Biochemist: The target is a DUF3617 family protein from Rhodobacterales: MIRAGVIAMLAAGPAIAGPDCYQRFYSDAHMAANPTQGVQGLVLHFHPIEGGTRGVQLWAELTPEMESLASETLGQRYYSDMRCEAAGPDVEGADPAAETCFDLCDLGFIQIVEESDSRLLIRSFGLGLHGNSTTCSGGAVLADRGETSGYVVTTFRLDGAAEADCEG

The starting minibinder is: MRYIHIIRLDDGPLTVYFEDEDDDSLDAIRSALEPFFGPDLVLDLDPDENSLEIRSGGKIYRATIETSRLH

Predicted complex (target, then binder):
């Protein structure tokens, strides 16, 4: 599938010159205006892999409210390590032709909606995140909370960043 | 609140996305599709099935539309 305005990408172009690191830390004003948003900071780092298109290391900072649902200890970072594929799953709402990154612990996936030097759009289908422990147990989710229970599909806009910003 | 709308043509390679302050603006959908289908396009949106019918140039296209919150 070709995203909007990118039919020409079917031809092999020059190497991608954009960053491998994207991040967003939301202002207090933004968080106040979006009370169901449980993610207050997000960093995504692409890296090469064998097989698939690429790997992703993602981590998030959660609001205290969201974090308290996932952990007794606050102030942690929550992680997903993913492998991306050029095609997506046959799941309602997902684009079967979009590059899709699957959590290596089977905690869900995200899809890449737009990628440029300065901007990354990712859709989260309730991607599970794990804390500082090495277990695959998730309790945190990269998505807004729904009105009754569960989570809603949420798109996050990240900004291109220097490699060093992803190494922290 | 901002939203992103993603329109995927069922049988073609075209995907169109756009951002909007409203979660249900048919005018915004039309504006996003005009560059690809022309100004005379006719839209029929079924929000219960997240589907969109596009009539243009004597042809009928079907698409899926997904809307999500955008942060």
């Amino acid at each position: 599938m070709i995203r909007a305005g990118v039919i020409a990408m079917l031809a092999a172009g020059p190497a991608i010159a954009g960053p491998d690191c994207y991040q967003r830390f939301y202002s207090d004003a933004h968080m106040a205006a979006n009370p169901t948003q449980g993610v207050q900071g997000l960093v995504l780092h692409f890296h090469p892999i064998e097989g698939g298109t690429r790997g992703v290391q993602l981590w998030a900072e959660l609001t205290p409210e969201m974090e308290s649902l996932a952990s007794e200890t606050l102030g942690q970072r929550y992680y997903s390590d993913m492998r991306c594929e050029a095609a997506g799953p046959d799941v309602e709402g997902a684009d079967p032709a979009a590059e899709t990154c699957f959590d290596l612990c089977d905690l869900g996936f995200i899809q890449i909606v737009e990628e440029s030097d300065s901007r990354l759009l990712i859709r989260s289908f309730g991607l599970g995140l794990h804390g500082n422990s090495t277990t695959c147990s998730g309790g945190a989710v990269l998505a807004d909370r729904g009105e009754t229970s569960g989570y809603v599909v949420t798109t996050f806009r990240l900004d291109g960043a220097a490699e060093a910003d992803c190494e922290g | 609140m901002r939203y992103i709308h993603i329109i995927r043509l069922d049988d073609g390679p075209l995907t169109v996305y756009f951002e909007d302050e409203d979660d249900d603006s048919l005018d915004a959908i039309r504006s996003a599709l005009e560059p690809f289908f022309g100004p005379d396009l006719v839209l029929d949106l079924d929000p219960d099935e997240n589907s969109l019918e596009i009539r243009s140039g004597g042809k009928i296209y079907r698409a899926t539309i997904e809307t999500s919150r955008l942060h």

Structural biologist: All structures and binding outcomes here are predictions, with no measurements behind them.

Biochemist: Binder Y17 hydrogen-bonds to target E114 and touches L121, while binder S68 hydrogen-bonds to target T155 and touches V153. Is Y17S with S68A likely to strengthen binding?

Structural biologist: No, it probably weakens it. No reliable pose emerges, so the contacts cannot show which smaller side chain is responsible.

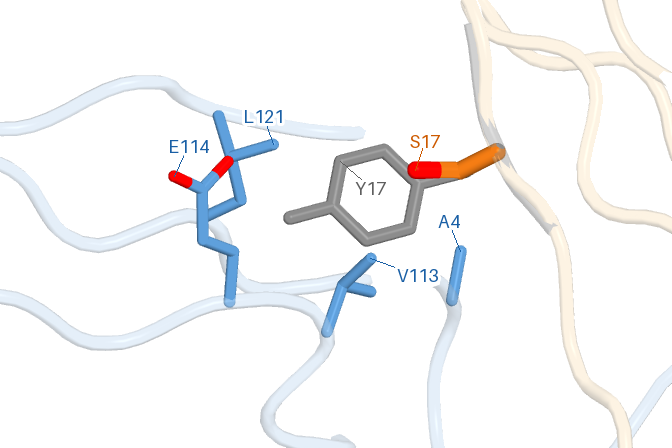
Y17S overlaid on the earlier pose near target E114 and L121, with the old side chain gray, the new orange and target residues blue. These views use one predicted model apiece and draw its polar contacts as dashes; the text counts only contacts that most of the models share.

Biochemist: Binder I6, on the first strand, rests against target V113 and R123. Does I6T reduce affinity?

Structural biologist: No, predicted affinity stays about the same. The pose shifts and threonine hydrogen-bonds to target R123, perhaps offsetting the lost packing.

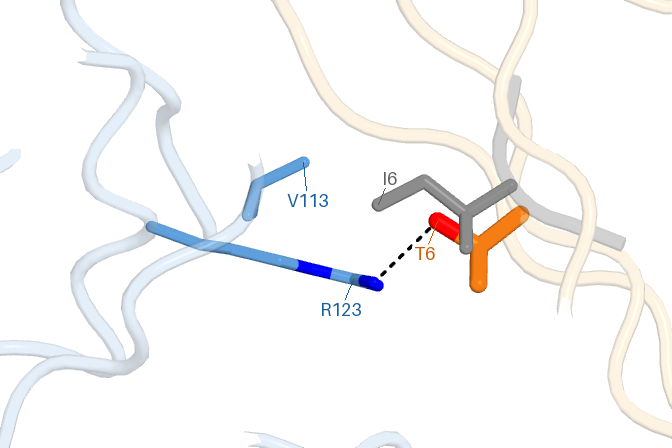
I6T beside target V113 and R123.

Biochemist: The binder's last residue, H71, touches target Y26, N34 and F156 and hydrogen-bonds to Q37 and D144. Would H71R be a step backward?

Structural biologist: No, the prediction is more like standing still. Arginine keeps those neighbors, forms a salt bridge with target D144 and adds hydrogen bonds. The cost of ordering its flexible chain may cancel the gain.

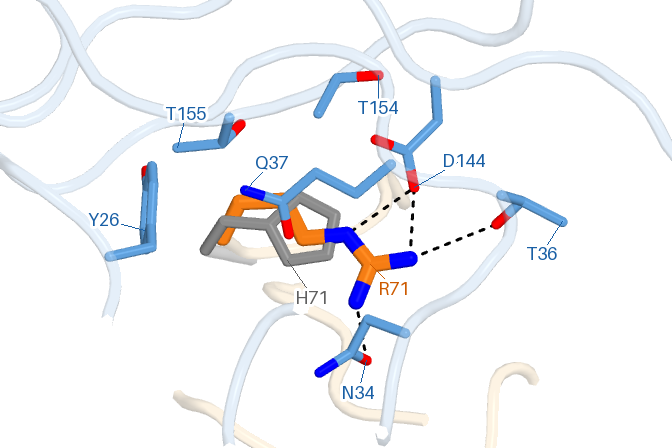
H71R among target Y26, N34, Q37 and D144.

Biochemist: Binder E66, on the fifth strand, touches only target G93. May I ask whether E66Y is bad news for binding?

Structural biologist: No, it's predicted to be good news, and this design becomes the current lead. Tyrosine contacts target G93, A94, D95 and R123. A broad, neutral ring probably suits this loop better than an acid near D95.

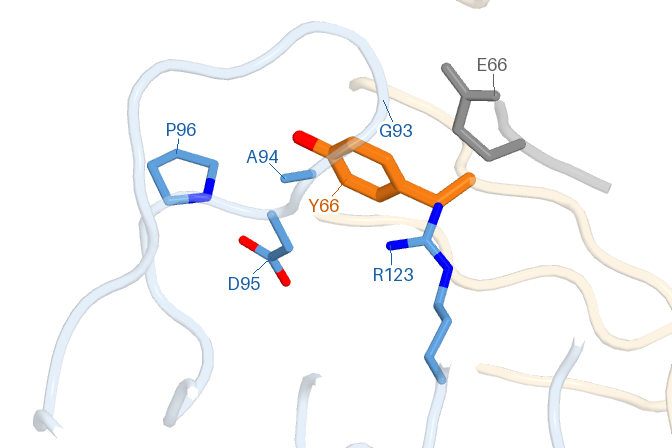
E66Y beside target G93, A94, D95 and R123.

Biochemist: Binder Y66 now holds those contacts, and Y17 still bonds to target E114. Is Y17F with Y66E likely to strengthen binding?

Structural biologist: No, it probably weakens it, and the pose is uncertain. Undoing the helpful tyrosine could be explanation enough, so phenylalanine's effect is unresolved.

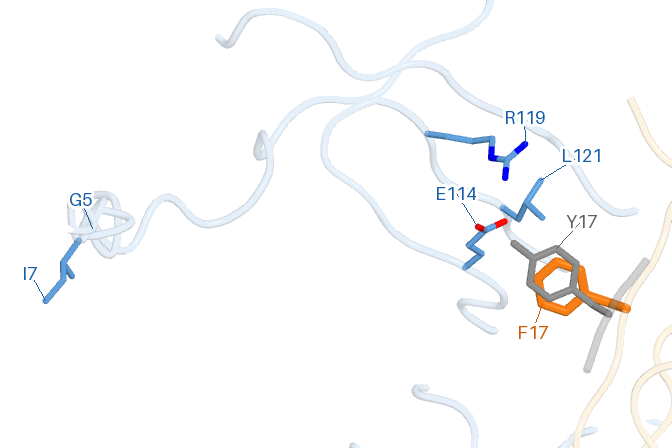
Y17F near target I7, E114 and L121.

Biochemist: Does Y17I, giving up that hydrogen bond to target E114, reduce affinity?

Structural biologist: No, it raises predicted affinity and joins the current lead. Isoleucine touches target M9, and backbone hydrogen bonds now link binder I17 to target I7 and binder T15 to target M9. Beta-branched residues favor strands, which may encourage this pairing.

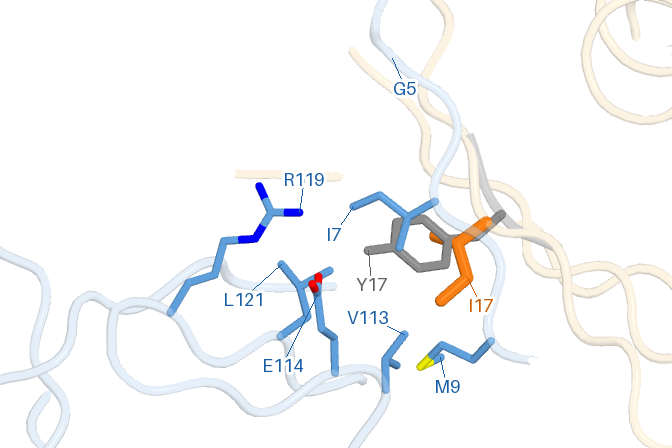
Y17I near target I7, M9 and E114.

Biochemist: Binder H71 now also touches target H30 and still bonds to Q37 and D144. Would H71D be a step backward?

Structural biologist: Yes, predicted binding worsens sharply, with no dependable pose. Placing a short acid beside target D144 probably brings repulsion and sacrifices packing.

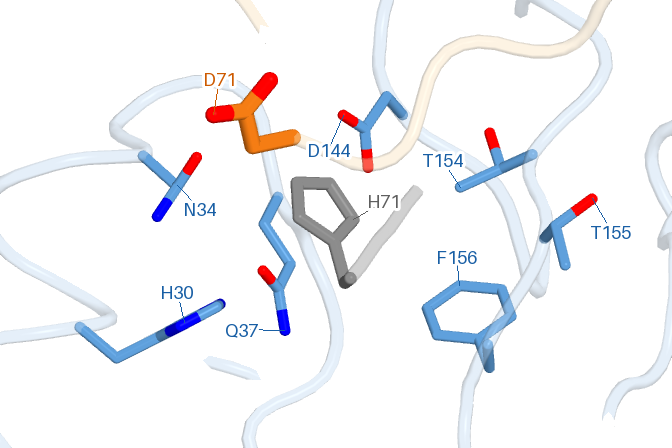
H71D overlaid on the earlier pose near target H30, Q37 and D144.

Biochemist: Binder R8 forms a salt bridge with target D95 and touches A97. Could you tell me whether R8Y is bad news?

Structural biologist: Yes, it's bad news for modelled binding. Tyrosine merely leans on target D95, suggesting that the positive charge matters here.

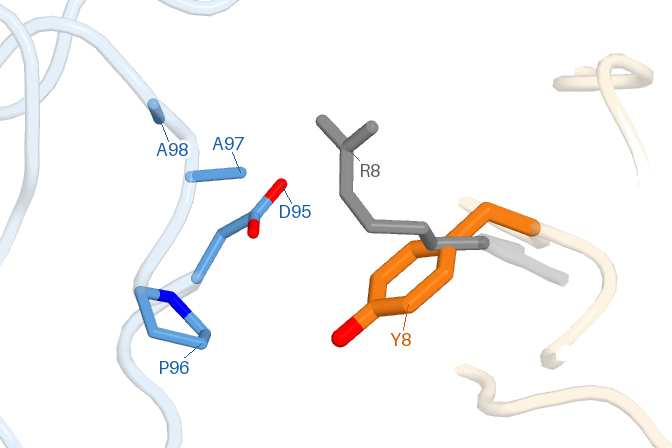
R8Y beside target D95 and A97.

Biochemist: Binder Y66 covers the target's G93 loop, and binder H71 bonds to target Q37 and D144. Is Y66N with H71L likely to strengthen binding?

Structural biologist: No, it probably weakens it. Asparagine reaches only target R123, while leucine keeps backbone bonds but cannot make histidine's side-chain ones. Either loss could be responsible.

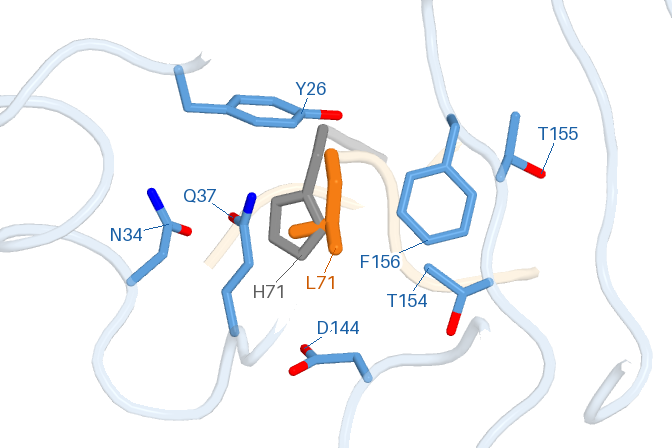
H71L among target Y26, Q37, D144 and F156.

Biochemist: Binder P13, in a loop, only grazes target M9, L10 and A11. Does P13I reduce affinity?

Structural biologist: No, it leaves computed affinity about as is. Isoleucine makes equally faint contact, so its hydrophobic surface probably goes unused.

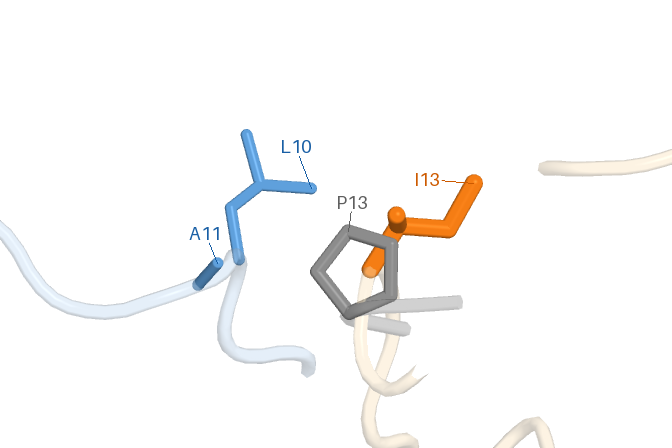
P13I near target L10 and A11.

Biochemist: Binder L70 lies against target T155. Would L70Q set the binder back?

Structural biologist: Yes, predicted binding is far worse. Glutamine still touches T155, but the backbone pairing with target I7 and M9 disappears, and binder F36 leaves target A8. Leucine's nonpolar bulk may help seat the whole binder, though the local contacts don't explain how.

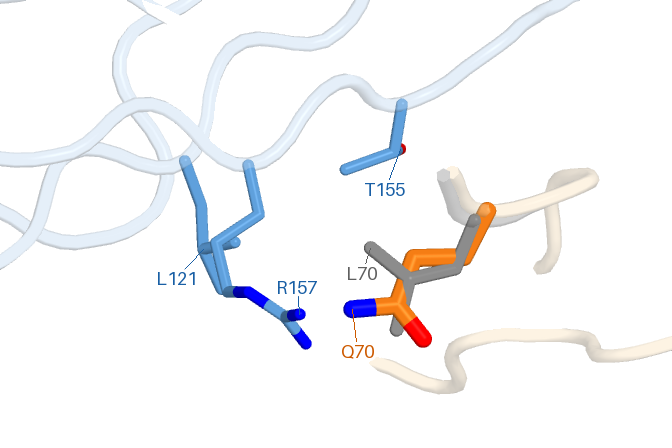
L70Q near target L121, T155 and R157.

Biochemist: Binder Y66 contacts target G93, A94, D95 and R123. May I ask whether Y66I is bad news?

Structural biologist: Yes, very bad news for predicted binding. Isoleucine loses target G93 and A94, and binder I6 loses target R123. Hydrophobicity alone apparently cannot replace the ring's reach.

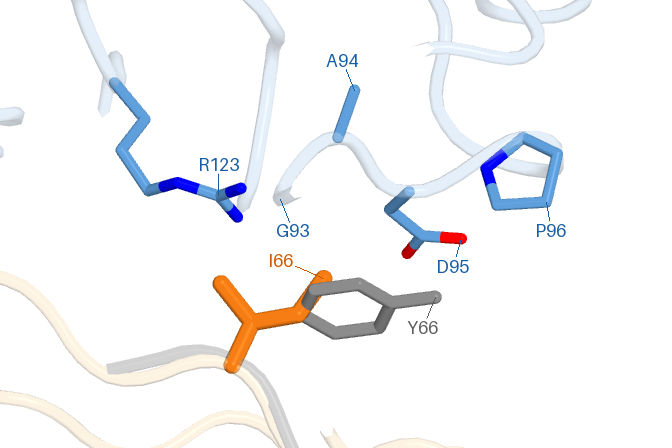
Y66I beside target G93, A94, D95 and R123.

Biochemist: Back at binder P13, which skims target M9 through A11, is P13A likely to strengthen binding?

Structural biologist: No, it's probably neutral. Alanine makes no lasting contact, and binder I6 loses target R123 at little apparent cost. This loop side chain seems to contribute little.

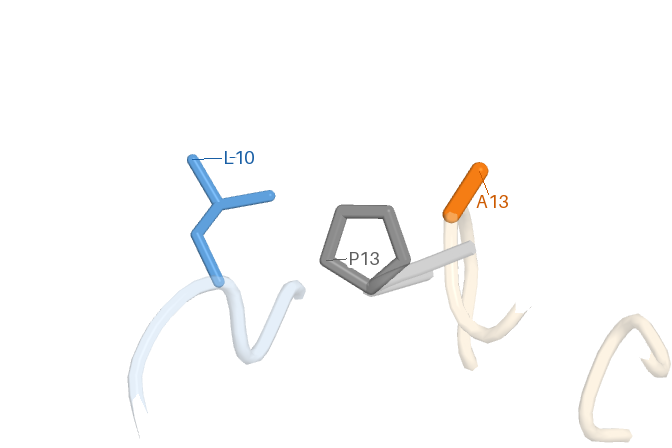
P13A near target L10.

Biochemist: Binder H71 nestles among target Y26, H30, N34, Q37, D144 and F156. Does H71N reduce affinity?

Structural biologist: Yes, it reduces predicted affinity. Asparagine still bonds to target D144, but loses the Q37 hydrogen bond and the H30 and N34 contacts. It is probably too small to fill the site.

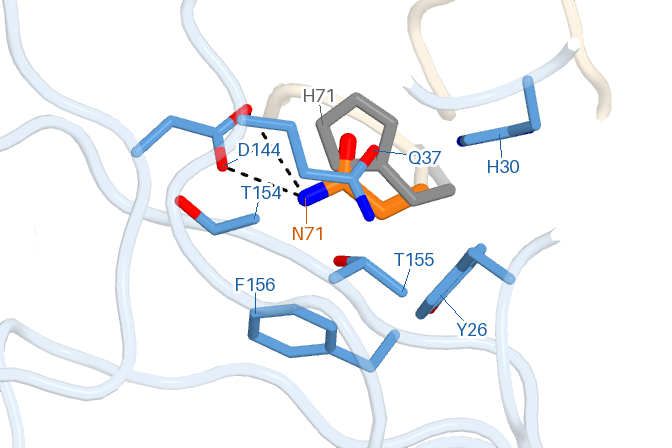
H71N among target Y26, H30, Q37 and D144.

Biochemist: Binder I4 touches target T155, and binder T15 pairs with target M9 through the backbone. Would I4V with T15A be a step backward?

Structural biologist: No, it's a predicted step forward, and both enter the current lead. Those contacts persist, binder I17 gains target V113, and binder E19 forms a salt bridge with target R119, though some packing on target R123 and D95 goes. Smaller side chains may let the strands settle differently, but neither edit can take sole credit.

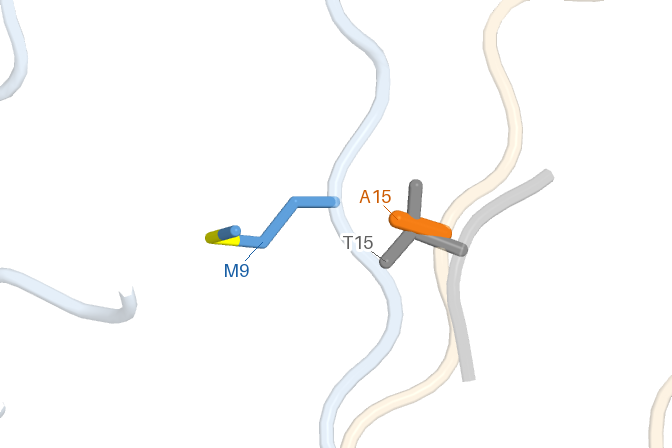
T15A beside target M9.

Biochemist: Binder R8 retains its salt bridge to target D95, and binder V16 brushes target V6, I7 and A8. I'd like to ask whether R8H with V16I is bad news.

Structural biologist: Yes, the prediction is bad news. Histidine makes only a hydrogen bond to target D95, I16 remains marginal, and binder I17 loses target V113. Losing the charge would fit the R8Y result, although V16I may contribute.

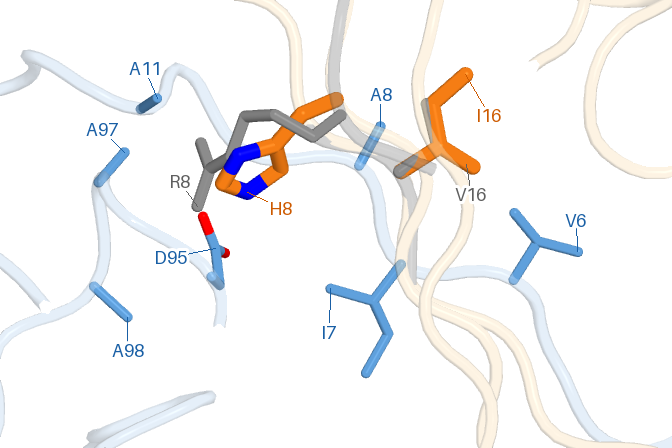
R8H and V16I with target V6, I7, D95 and A97.

Biochemist: Binder T67 hardly reaches target R123, while binder S68 touches target V153 and T154 and bonds to T155. Is T67Y with S68T likely to strengthen binding?

Structural biologist: No, it probably weakens it greatly. Tyrosine finds no stable partner, and the new threonine hydrogen-bonds to target R123 instead of T155. Added bulk may disturb this strand's fit, but the contacts don't explain so large a drop.

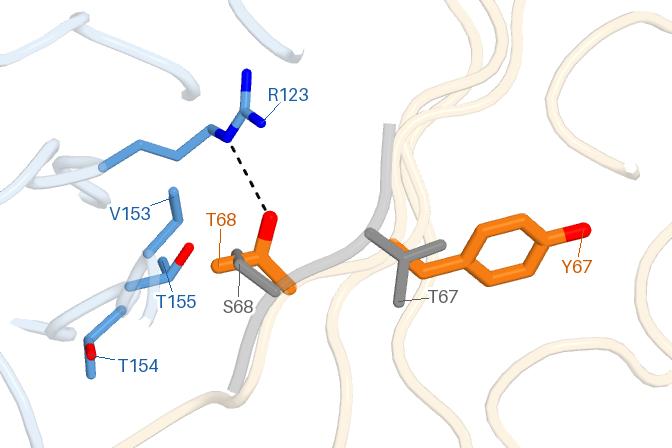
S68T and T67Y near target R123, V153 and T155.

Biochemist: Binder I6 touches target V113. Binder R69 forms a salt bridge with target D144, bonds to T36 and touches V152. Does I6T with R69I reduce affinity?

Structural biologist: No, it raises predicted affinity, and both join the current lead. Threonine makes only faint contact, and isoleucine keeps just a backbone bond to target T155. However, binder Y66 gains target P96, and binder S68 bonds to target R123. I6T alone is neutral in the starting design, hinting at a role for strand-favoring isoleucine, but the background differs and R69I is not isolated.

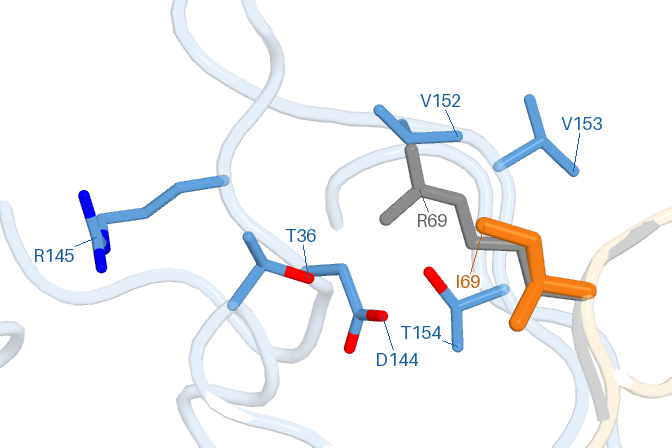
R69I near target T36, D144 and V152.

Biochemist: Binder E19 pairs with target R119, while E34, on the binder's helix, has no regular target contact. Would E19K with E34I be a step backward?

Structural biologist: Yes, modelled binding worsens. Lysine puts a positive charge beside target R119, binder F18 loses target V6, and I34 still finds no partner. Repulsion is the likeliest cause, though the two edits aren't separated.

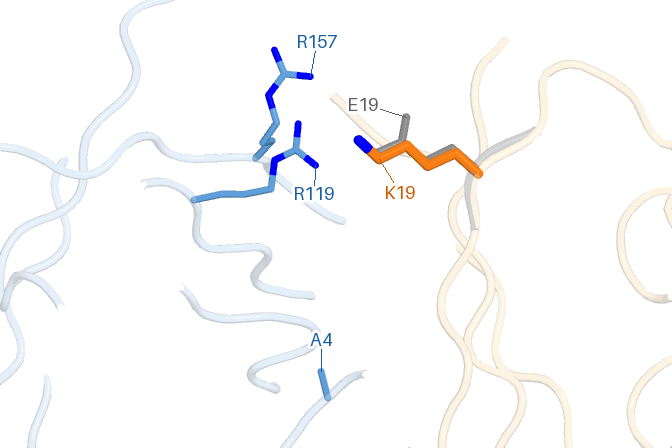
E19K near target A4, R119 and R157.

Biochemist: Which design is best overall?

Structural biologist: The one carrying I4V, I6T, T15A, Y17I, E66Y and R69I. It is predicted to bind far better than the start, with a confidently modelled interface: MRYVHTIRLDDGPLAVIFEDEDDDSLDAIRSALEPFFGPDLVLDLDPDENSLEIRSGGKIYRATIYTSILH

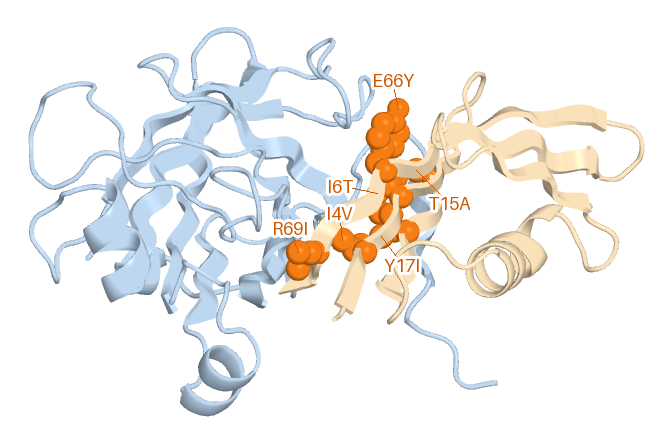
The final complex, with the target pale blue, the binder pale orange and side chains that differ from the start as orange spheres.

Biochemist: What does this target want from a binder?

Structural biologist: The predictions favor backbone pairing in two places: the binder's second strand along target I7 and M9, and its fifth along target T155 and R157. Isoleucine at binder 17 appears to support the former.

Among binder side chains, they favor tyrosine at 66 across the target's G93 to P96 loop, nonpolar leucine at 70, and a sizeable hydrogen-bond donor, histidine or arginine, at 71. Arginine at 8 complements target D95. Paired edits also suggest keeping an acid at binder 19 for target R119 and a small serine at binder 68, and they support V4, T6, A15 and I69 in their combinations. Binder position 13 is tolerant.

They disfavor an acid at 71, glutamine at 70 and isoleucine at 66 most strongly, along with enlarging 67 and 68 together. Extra contacts alone do not guarantee better predicted binding, as H71R shows.